# Fitting a nanobody to a surface of mixed charges and nonpolar patches

When charged and nonpolar side chains lie side by side, a binder must cover the greasy patches without leaving the charges stripped of water and unpaired. That is the problem posed by this largely helical site on a DUF4116 domain-containing protein from Clostridium. All structures and outcomes here are model predictions, not experimental measurements.

Target: MEENLNIIQKDPYFIKNIDNPTDEMCLCAVRNAWNAVKFIKNPSMEVMEEAVKNRGWALQFIKLPPYEIQKLAIQRDADSIRYLREPSLELQLMAVQRDWSVLKYIENPFLEVEKVAINKNEEAMRYITNLNEEKLRVFVVENIKIVKYIDEYNKKQLLDTIQFKLGEENVDNKYVIDFIECEALKFNRVKFIHKHGSKKAKQILVDYKLGT

Starting nanobody: QVQLQESGGGLVQAGGSLRLSCTTSGFTFLIDVVSWFRQAPGEEREFVGAIYTSAPATYYADSVKGRFTISRDNAKNTFYLQMNSLKTEDTAVYYCAAIRRAISTNFDPSSVDYWGQGTQVTVSS

Co-folded model of the target and the binder:
């Protein structure tokens, strides 16, 4: 018993040679090597917790993981979501909020999750599936920069939605500045704000011009 | 702009039921969540429940779980709050609310982008 613990401390993978290992042996193994959990057939809740807290990627070796273990794994490493077949909305939001690029690992993500990723970085457009005009309208409100990934026909179809966003009384500074600087839109953007922008959008334009 | 209009409030006896409606209009395709909040006199608005417009998810405050149900009728652009087993402490103005981008499954008044005008619910003993 003590001899096995000493061996496991030095070589965590020795656990694979032990029939019916104790929880203490399993904990020792995963504390020294997170992926030793691969060799533990029925890990206790504590063993699973220790493994995923050490490295979220341990999730790939845990069959039918309890929801709390899934959550801990994603909290540790957002890209651990790649090891879940159908992750919950909560888990998808948690993962993408921390790291938008893990969207690529989510099969059939919810629109709400896609919106978070797009809002954080327009490069998330590379990972959008089933793209259509309705999604484009949603995404251009979240991040004007997505227009650099679409053709001129679709840019024209989005003008009414862009006008809507710039016309909002509470439009955010970042959106207006990004619009002004968006060279992928090949028209006079300053004139567009003067014609269609809210009072706030026009004030942001004035402030932008004075600061540059 | 998104507009929300509540209806269905009124006076009801304790133990009774009431169904509130929230009709949505405008740029509704931008909305992630339709939610219900309530406000008793002298108190802050508190979360009651939420329904996602795309994801198949609903969430409820602990005080109403098992008694209140949110549903929707997409053909009518209408969301419902079914309130059963009403208690006197459920007396409040009930607000329909819309959230454009839901970044979590926790909801508070500061996350709301659009409010309805509210409808009074009074539960008598």
């Amino acid at each position: 018993m003590e001899e096995n613990l000493n061996i496991i401390q030095k070589d965590p993978y020795f656990i694979k040679n032990i029939d019916n290992p104790t929880d203490e042996m399993c904990l020792c193994a995963v504390r020294n090597a997170w992926n030793a959990v691969k060799f533990i057939k029925n890990p206790s809740m504590e063993v699973m917790e220790e493994a995923v807290k050490n490295r979220g990627w341990a999730l790939q070796f845990i069959k039918l993981p309890p929801y709390e273990i899934q959550k801990l794994a994603i909290q540790r490493d957002a890209d651990s979501i790649r090891y879940l077949r159908e992750p919950s909305l909560e888990l998808q939001l948690m993962a993408v909020q921390r790291d938008w690029s893990v969207l690529k690992y989510i099969e059939n993500p919810f629109l709400e999750v896609e919106k978070v990723a797009i809002n954080k970085n327009e490069e998330a457009m590379r990972y959008i599936t089933n793209l259509n005009e309705e999604k484009l309208r949603v995404f251009v409100v979240e991040n004007i920069k997505i227009v650099k990934y679409i053709d001129e026909y679709n840019k024209k179809q989005l003008l009414d939605t862009i006008q809507f966003k710039l016309g909002e009384e509470n439009v955010d500074n970042k959106y207006v500045i990004d619009f002004i600087e968006c060279e992928a839109l090949k028209f006079n953007r300053v004139k567009f704000i003067h014609k269609h922008g809210s009072k706030k959008a026009k004030q942001i334009l004035v402030d932008y011009k004075l600061g540059t | 702009q998104v507009q929300l209009q509540e209806s269905g409030g009124g006076l009801v006896q304790a133990g009774g039921s009431l169904r509130l409606s929230c009709t949505t209009s405008g740029f509704t395709f931008l909305i992630d969540v339709v939610s219900w909040f309530r406000q008793a006199p002298g108190e802050e608005r508190e979360f009651v429940g939420a329904i996602y417009t795309s994801a198949p998810a609903t969430y409820y405050a602990d005080s109403v779980k098992g008694r209140f149900t949110i549903s929707r009728d997409n053909a009518k652009n209408t969301f419902y709050l079914q309130m059963n087993s009403l208690k006197t402490e459920d007396t409040a103005v009930y607000y329909c609310a819309a959230i454009r981008r839901a970044i979590s499954t926790n909801f508070d008044p500061s996350s709301v982008d659009y409010w309805g005008q509210g409808t009074q619910v009074t539960v008598s003993s």

Numbering is sequential along each chain, rather than by an antibody scheme. Every edit is made to the nanobody, whose binding loops are CDR1, CDR2 and CDR3.

## 1. Arg100 to Phe

Changing Arg100 to Phe in CDR3 brings a large decline in predicted binding. Arg100 forms a salt bridge with target Glu168 and a backbone hydrogen bond to Lys115, despite the like-charged Lys165 nearby. Phenylalanine cannot supply that charge pair, which may be why the variant has no reliable pose.

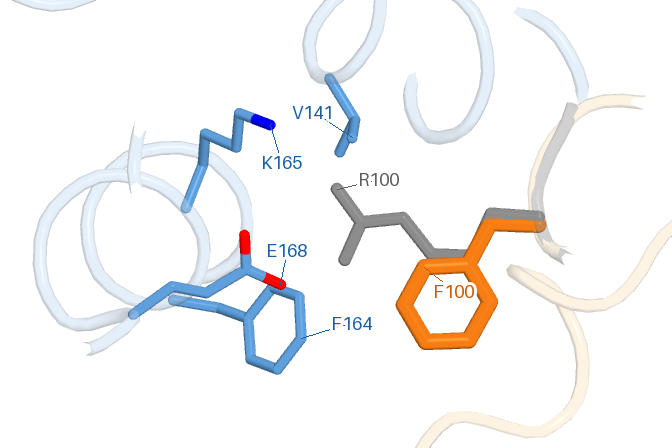
Arg100 (gray) to Phe (orange), overlaid on the earlier pose, with target Val141, Phe164, Lys165 and Glu168 in blue. The close-ups each come from a single predicted structure, whose polar contacts are dashed; the description keeps to bonds found in a majority of the models.

## 2. Phe27 to Glu

The binder bearing Phe27 to Glu in CDR1 is predicted to engage far less tightly than the starting design. The original ring rests against target Phe164, probably a poor neighbor for a carboxylate. The variant cannot be placed with confidence.

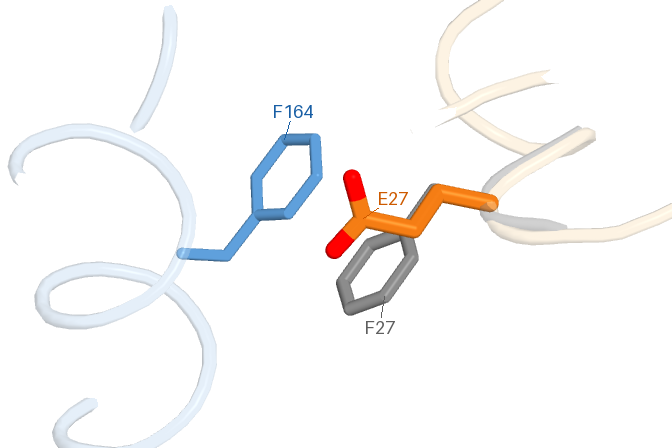
Phe27 to Glu, overlaid on the earlier pose beside target Phe164.

## 3. Ser54 to Lys

With Ser54 to Lys in CDR2, expect a much looser binder. Serine only grazes target Leu111 and Glu112. Lysine might seem a natural partner for that glutamate, but no dependable pose emerges, perhaps because the long side chain lacks room.

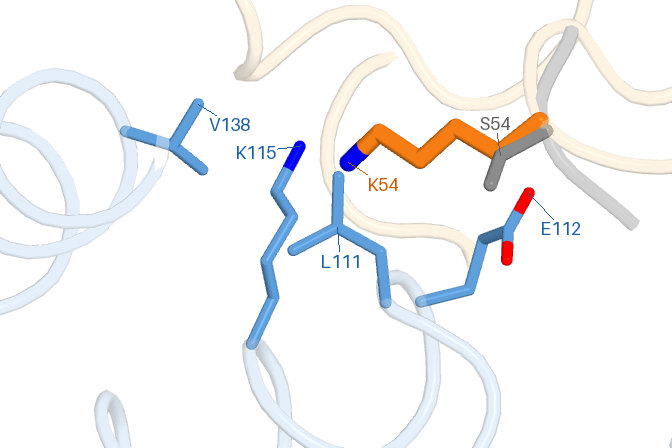
Ser54 to Lys, overlaid on the earlier pose near target Leu111, Glu112 and Lys115.

## 4. Leu30 to Asp

Changing Leu30 to Asp in CDR1 sharply lowers predicted binding. Leucine lies against target Val141 and Phe164 and makes a backbone hydrogen bond to Lys115. The variant's placement is uncertain, but burying a charge in this nonpolar patch is probably costly.

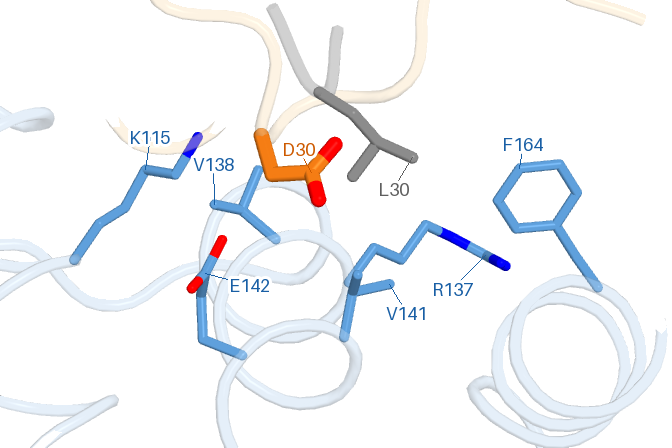
Leu30 to Asp, overlaid on the earlier pose near target Lys115, Val141 and Phe164.

## 5. Thr105 to Arg

The binder bearing Thr105 to Arg in CDR3 is predicted to hold less tightly. Threonine touches target Glu90. Arginine could in principle pair with that acid, yet it yields no trustworthy pose. The starting sequence remains the best design so far.

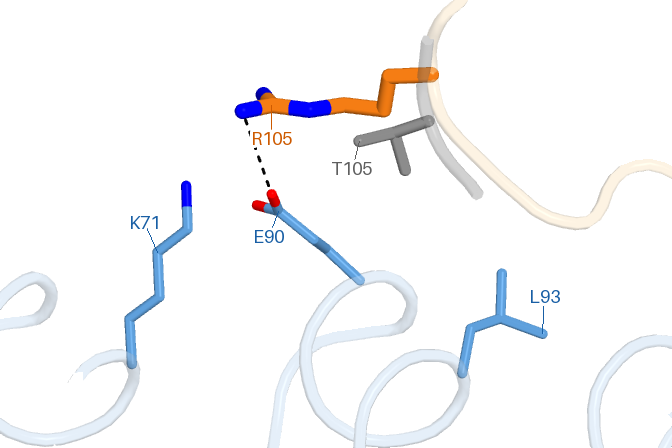
Thr105 to Arg, with target Lys71, Glu90 and Leu93.

## 6. Tyr52 to Phe

With Tyr52 to Phe in CDR2, expect a much tighter binder. Both rings sit against target Leu89 and Glu112, and binder Leu30 gains contact with target Val138. Removing the hydroxyl may spare the cost of burying a polar group while preserving the aromatic fit. This edit is carried forward.

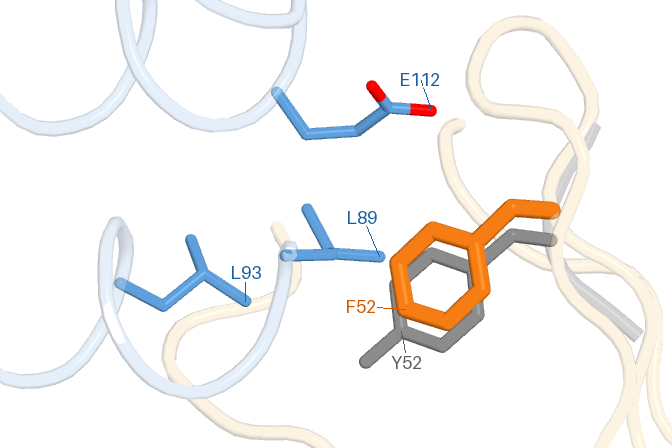
Tyr52 to Phe, with target Leu89, Leu93 and Glu112.

## 7. Arg101 to His

Changing Arg101 to His in CDR3 brings a decline in predicted binding. Arginine touches target Val116 and Asn119 and forms a salt bridge with Glu142; histidine keeps only Glu142, now hydrogen bonding to it. Elsewhere, binder Leu30 leaves target Val138, and binder Tyr114 loses its hydrogen bond to target Glu168. These indirect losses may explain the decline.

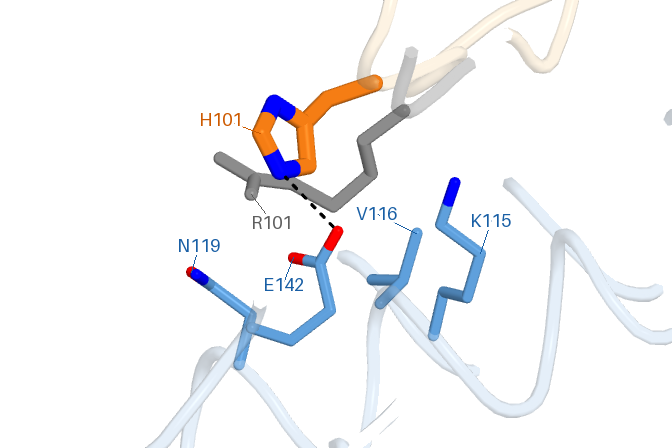
Arg101 to His, with target Val116, Asn119 and Glu142.

## 8. Arg101 to Thr

The binder bearing Arg101 to Thr is predicted to engage more tightly than the best design so far. Like histidine, threonine touches and hydrogen bonds to target Glu142. Here, however, the contacts elsewhere survive, and binder Arg100 gains contact with target Val141. A compact polar group may let the loop settle better. This edit is kept alongside Phe52.

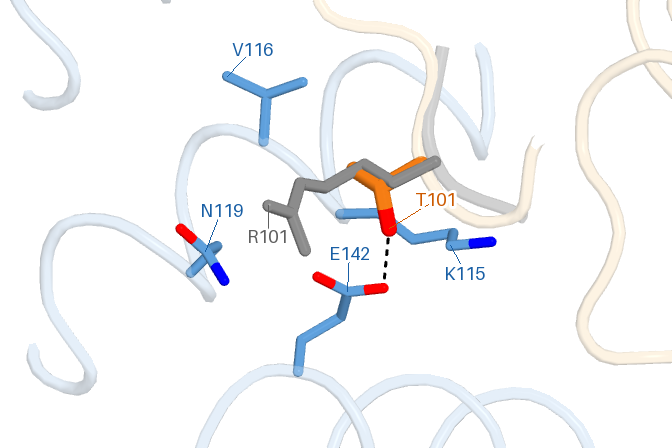
Arg101 to Thr, with target Val116, Asn119 and Glu142.

## 9. Arg100 to Phe, in the updated design

With Arg100 to Phe on this new background, expect much looser binding. No convincing pose replaces the one in which arginine meets target Lys115, Val141 and Glu168. Once more, the lost salt bridge is a plausible cause.

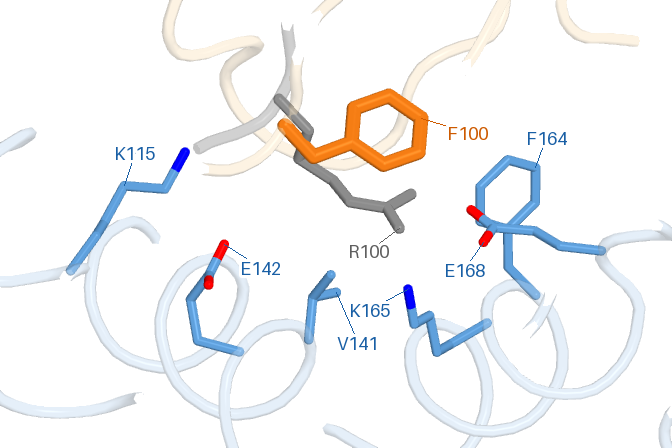
Arg100 to Phe, with target Lys115, Val141, Lys165 and Glu168.

## 10. Ile103 to Ala

Changing Ile103 to Ala in CDR3 causes a steep fall in predicted binding. Isoleucine presses against target Gln97, whereas alanine merely brushes Leu93, Gln97 and Val116. Binder Ala55 and Pro56 also lose contact with target Leu89 and Phe110, respectively, suggesting that isoleucine's bulk helps seat CDR2 as well.

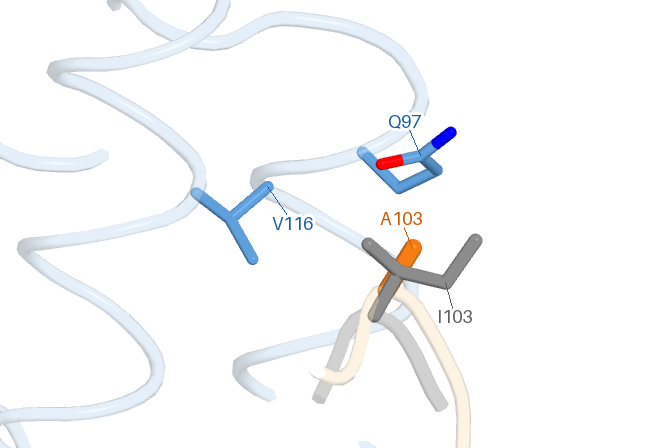
Ile103 to Ala, with target Gln97 and Val116.

## 11. Phe27 to Met

The binder bearing Phe27 to Met is predicted to engage about as tightly as the best design so far. Methionine preserves the contact with target Phe164, although binder Arg100 loses target Val141. Given glutamate's result, nonpolar character seems to matter more here than aromaticity. Phe27 stays.

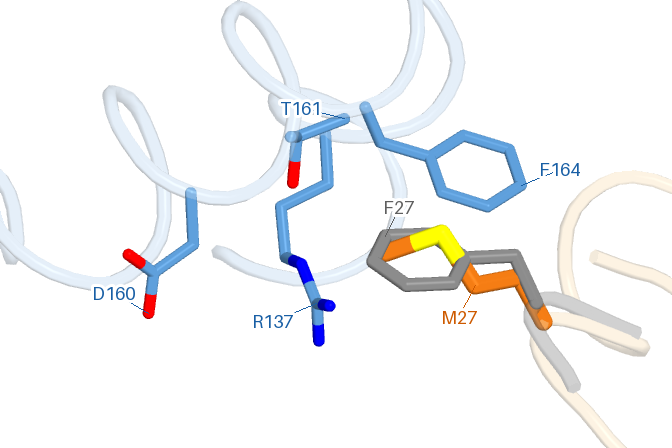
Phe27 to Met, with target Arg137, Thr161 and Phe164.

## 12. Phe29 to Leu

With Phe29 to Leu in CDR1, expect a far looser binder. The ring lies against target Arg137 and Val138; leucine keeps Val138 but trades Arg137 for Glu134. Binder Phe27 picks up the Arg137 contact, apparently without compensating. A flat ring at position 29 may suit that arginine better.

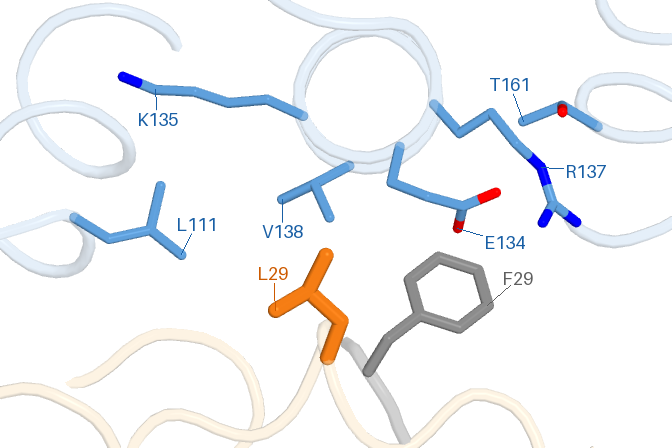
Phe29 to Leu, with target Glu134, Arg137 and Val138.

## 13. Ala55 to Leu

Changing Ala55 to Leu in CDR2 greatly weakens predicted binding. Alanine touches target Leu89 and Phe110 and makes a backbone hydrogen bond to Glu112; leucine retains only Phe110. Binder Pro56 loses Phe110, and Ser54 swaps its backbone hydrogen bond to Glu112 for a side-chain one. The extra bulk probably displaces the loop.

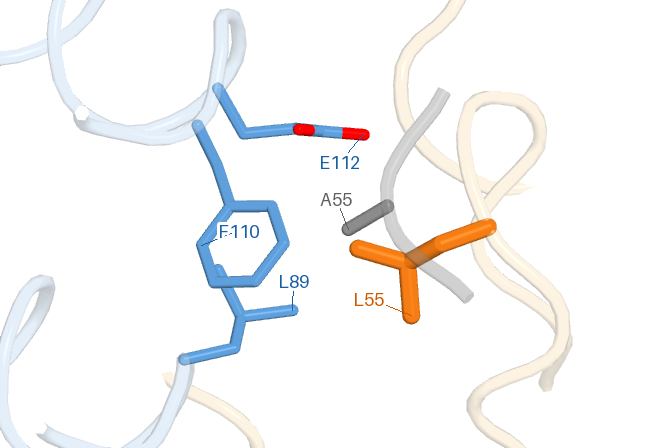
Ala55 to Leu, with target Leu89, Phe110 and Glu112.

## 14. Asp32 to Ser

The binder bearing Asp32 to Ser in CDR1 is predicted to hold about as tightly as the best design so far. Aspartate forms a salt bridge with target Lys115 but sits near the like-charged Glu112. Serine simply hydrogen bonds to Lys115, so lost attraction and relieved repulsion may cancel. Binder Phe29 and Thr101 gain contacts while Ala55 and Pro56 lose some. Asp32 stays.

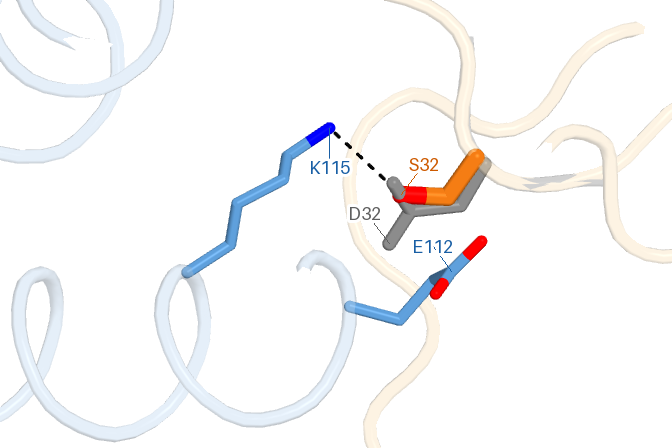
Asp32 to Ser, with target Glu112 and Lys115.

## 15. Thr105 to Gln

With Thr105 to Gln, expect a much looser binder. Both side chains rest against target Glu90, so the contacts do not explain the result.

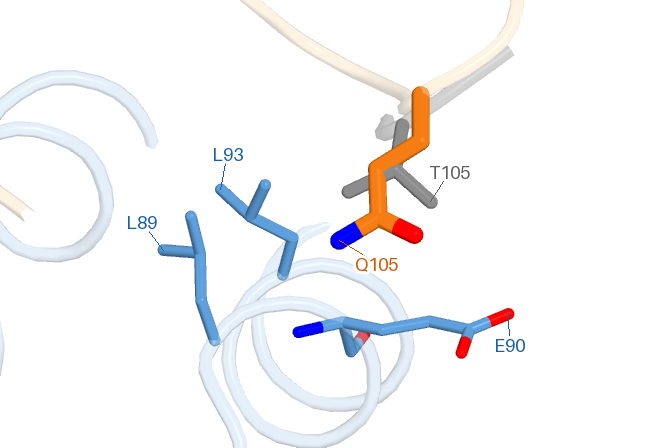
Thr105 to Gln, with target Leu89, Glu90 and Leu93.

## 16. Arg100 to Tyr

Changing Arg100 to Tyr brings a large decline in predicted binding. The backbone hydrogen bond to target Lys115 survives, but the Glu168 salt bridge and Val141 contact disappear. Binder Leu30, Pro56 and Tyr114 also lose contacts. Even a ring with a hydroxyl seems unable to replace arginine's flexible reach and charge.

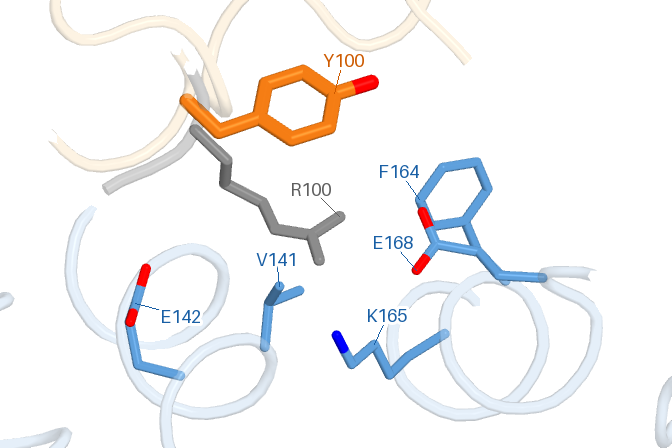
Arg100 to Tyr, with target Val141, Lys165 and Glu168.

## 17. Ala55 to Ile

The binder bearing Ala55 to Ile is predicted to engage far less tightly than the best design so far. Alanine's fit against target Leu89, Phe110 and Glu112 gives way to an uncertain placement. As with leucine, crowding is a likely cause.

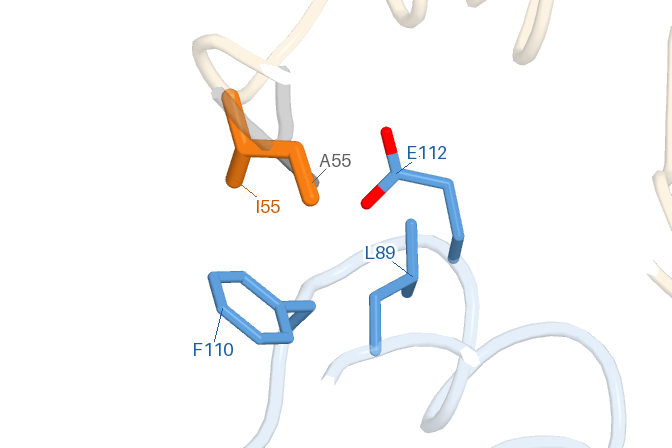
Ala55 to Ile, overlaid on the earlier pose near target Leu89, Phe110 and Glu112.

## What this target wants

The overall best design combines Tyr52 to Phe with Arg101 to Thr. It is predicted to bind far better than the starting nanobody, with moderate confidence in the modelled interface.

Final design: QVQLQESGGGLVQAGGSLRLSCTTSGFTFLIDVVSWFRQAPGEEREFVGAIFTSAPATYYADSVKGRFTISRDNAKNTFYLQMNSLKTEDTAVYYCAAIRTAISTNFDPSSVDYWGQGTQVTVSS

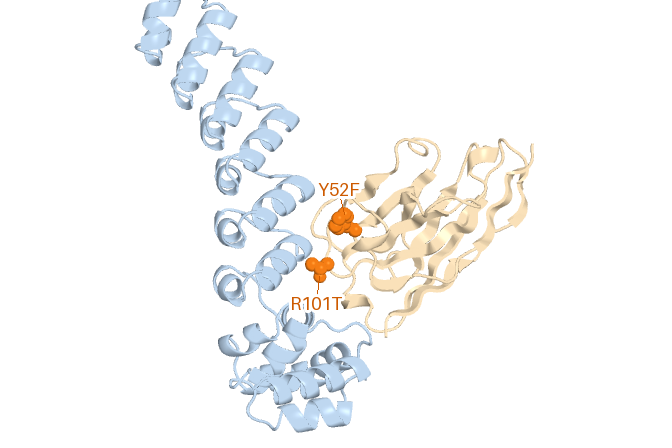
The final complex, with the target pale blue, the binder pale orange, and the edited Phe52 and Thr101 side chains as orange spheres.

In CDR1, the predictions favor nonpolar side chains over the target's Val138, Val141 and Phe164 patch: Phe or Met at 27, Phe at 29 and Leu at 30. Either Asp or Ser at 32 can meet target Lys115. In CDR2, they favor Phe52 against target Leu89, with small residues at 54 and 55 preserving backbone hydrogen bonds to Glu112.

In CDR3, they favor Arg100 paired with target Glu168, a compact hydrogen-bonding Thr101 at Glu142, the bulk of Ile103 against Gln97, and Thr105 beside Glu90.

They disfavor acids at binder positions 27 and 30, aromatic rings at 100, and larger side chains at 54, 55 and 105, even where a new charge looks complementary to the target.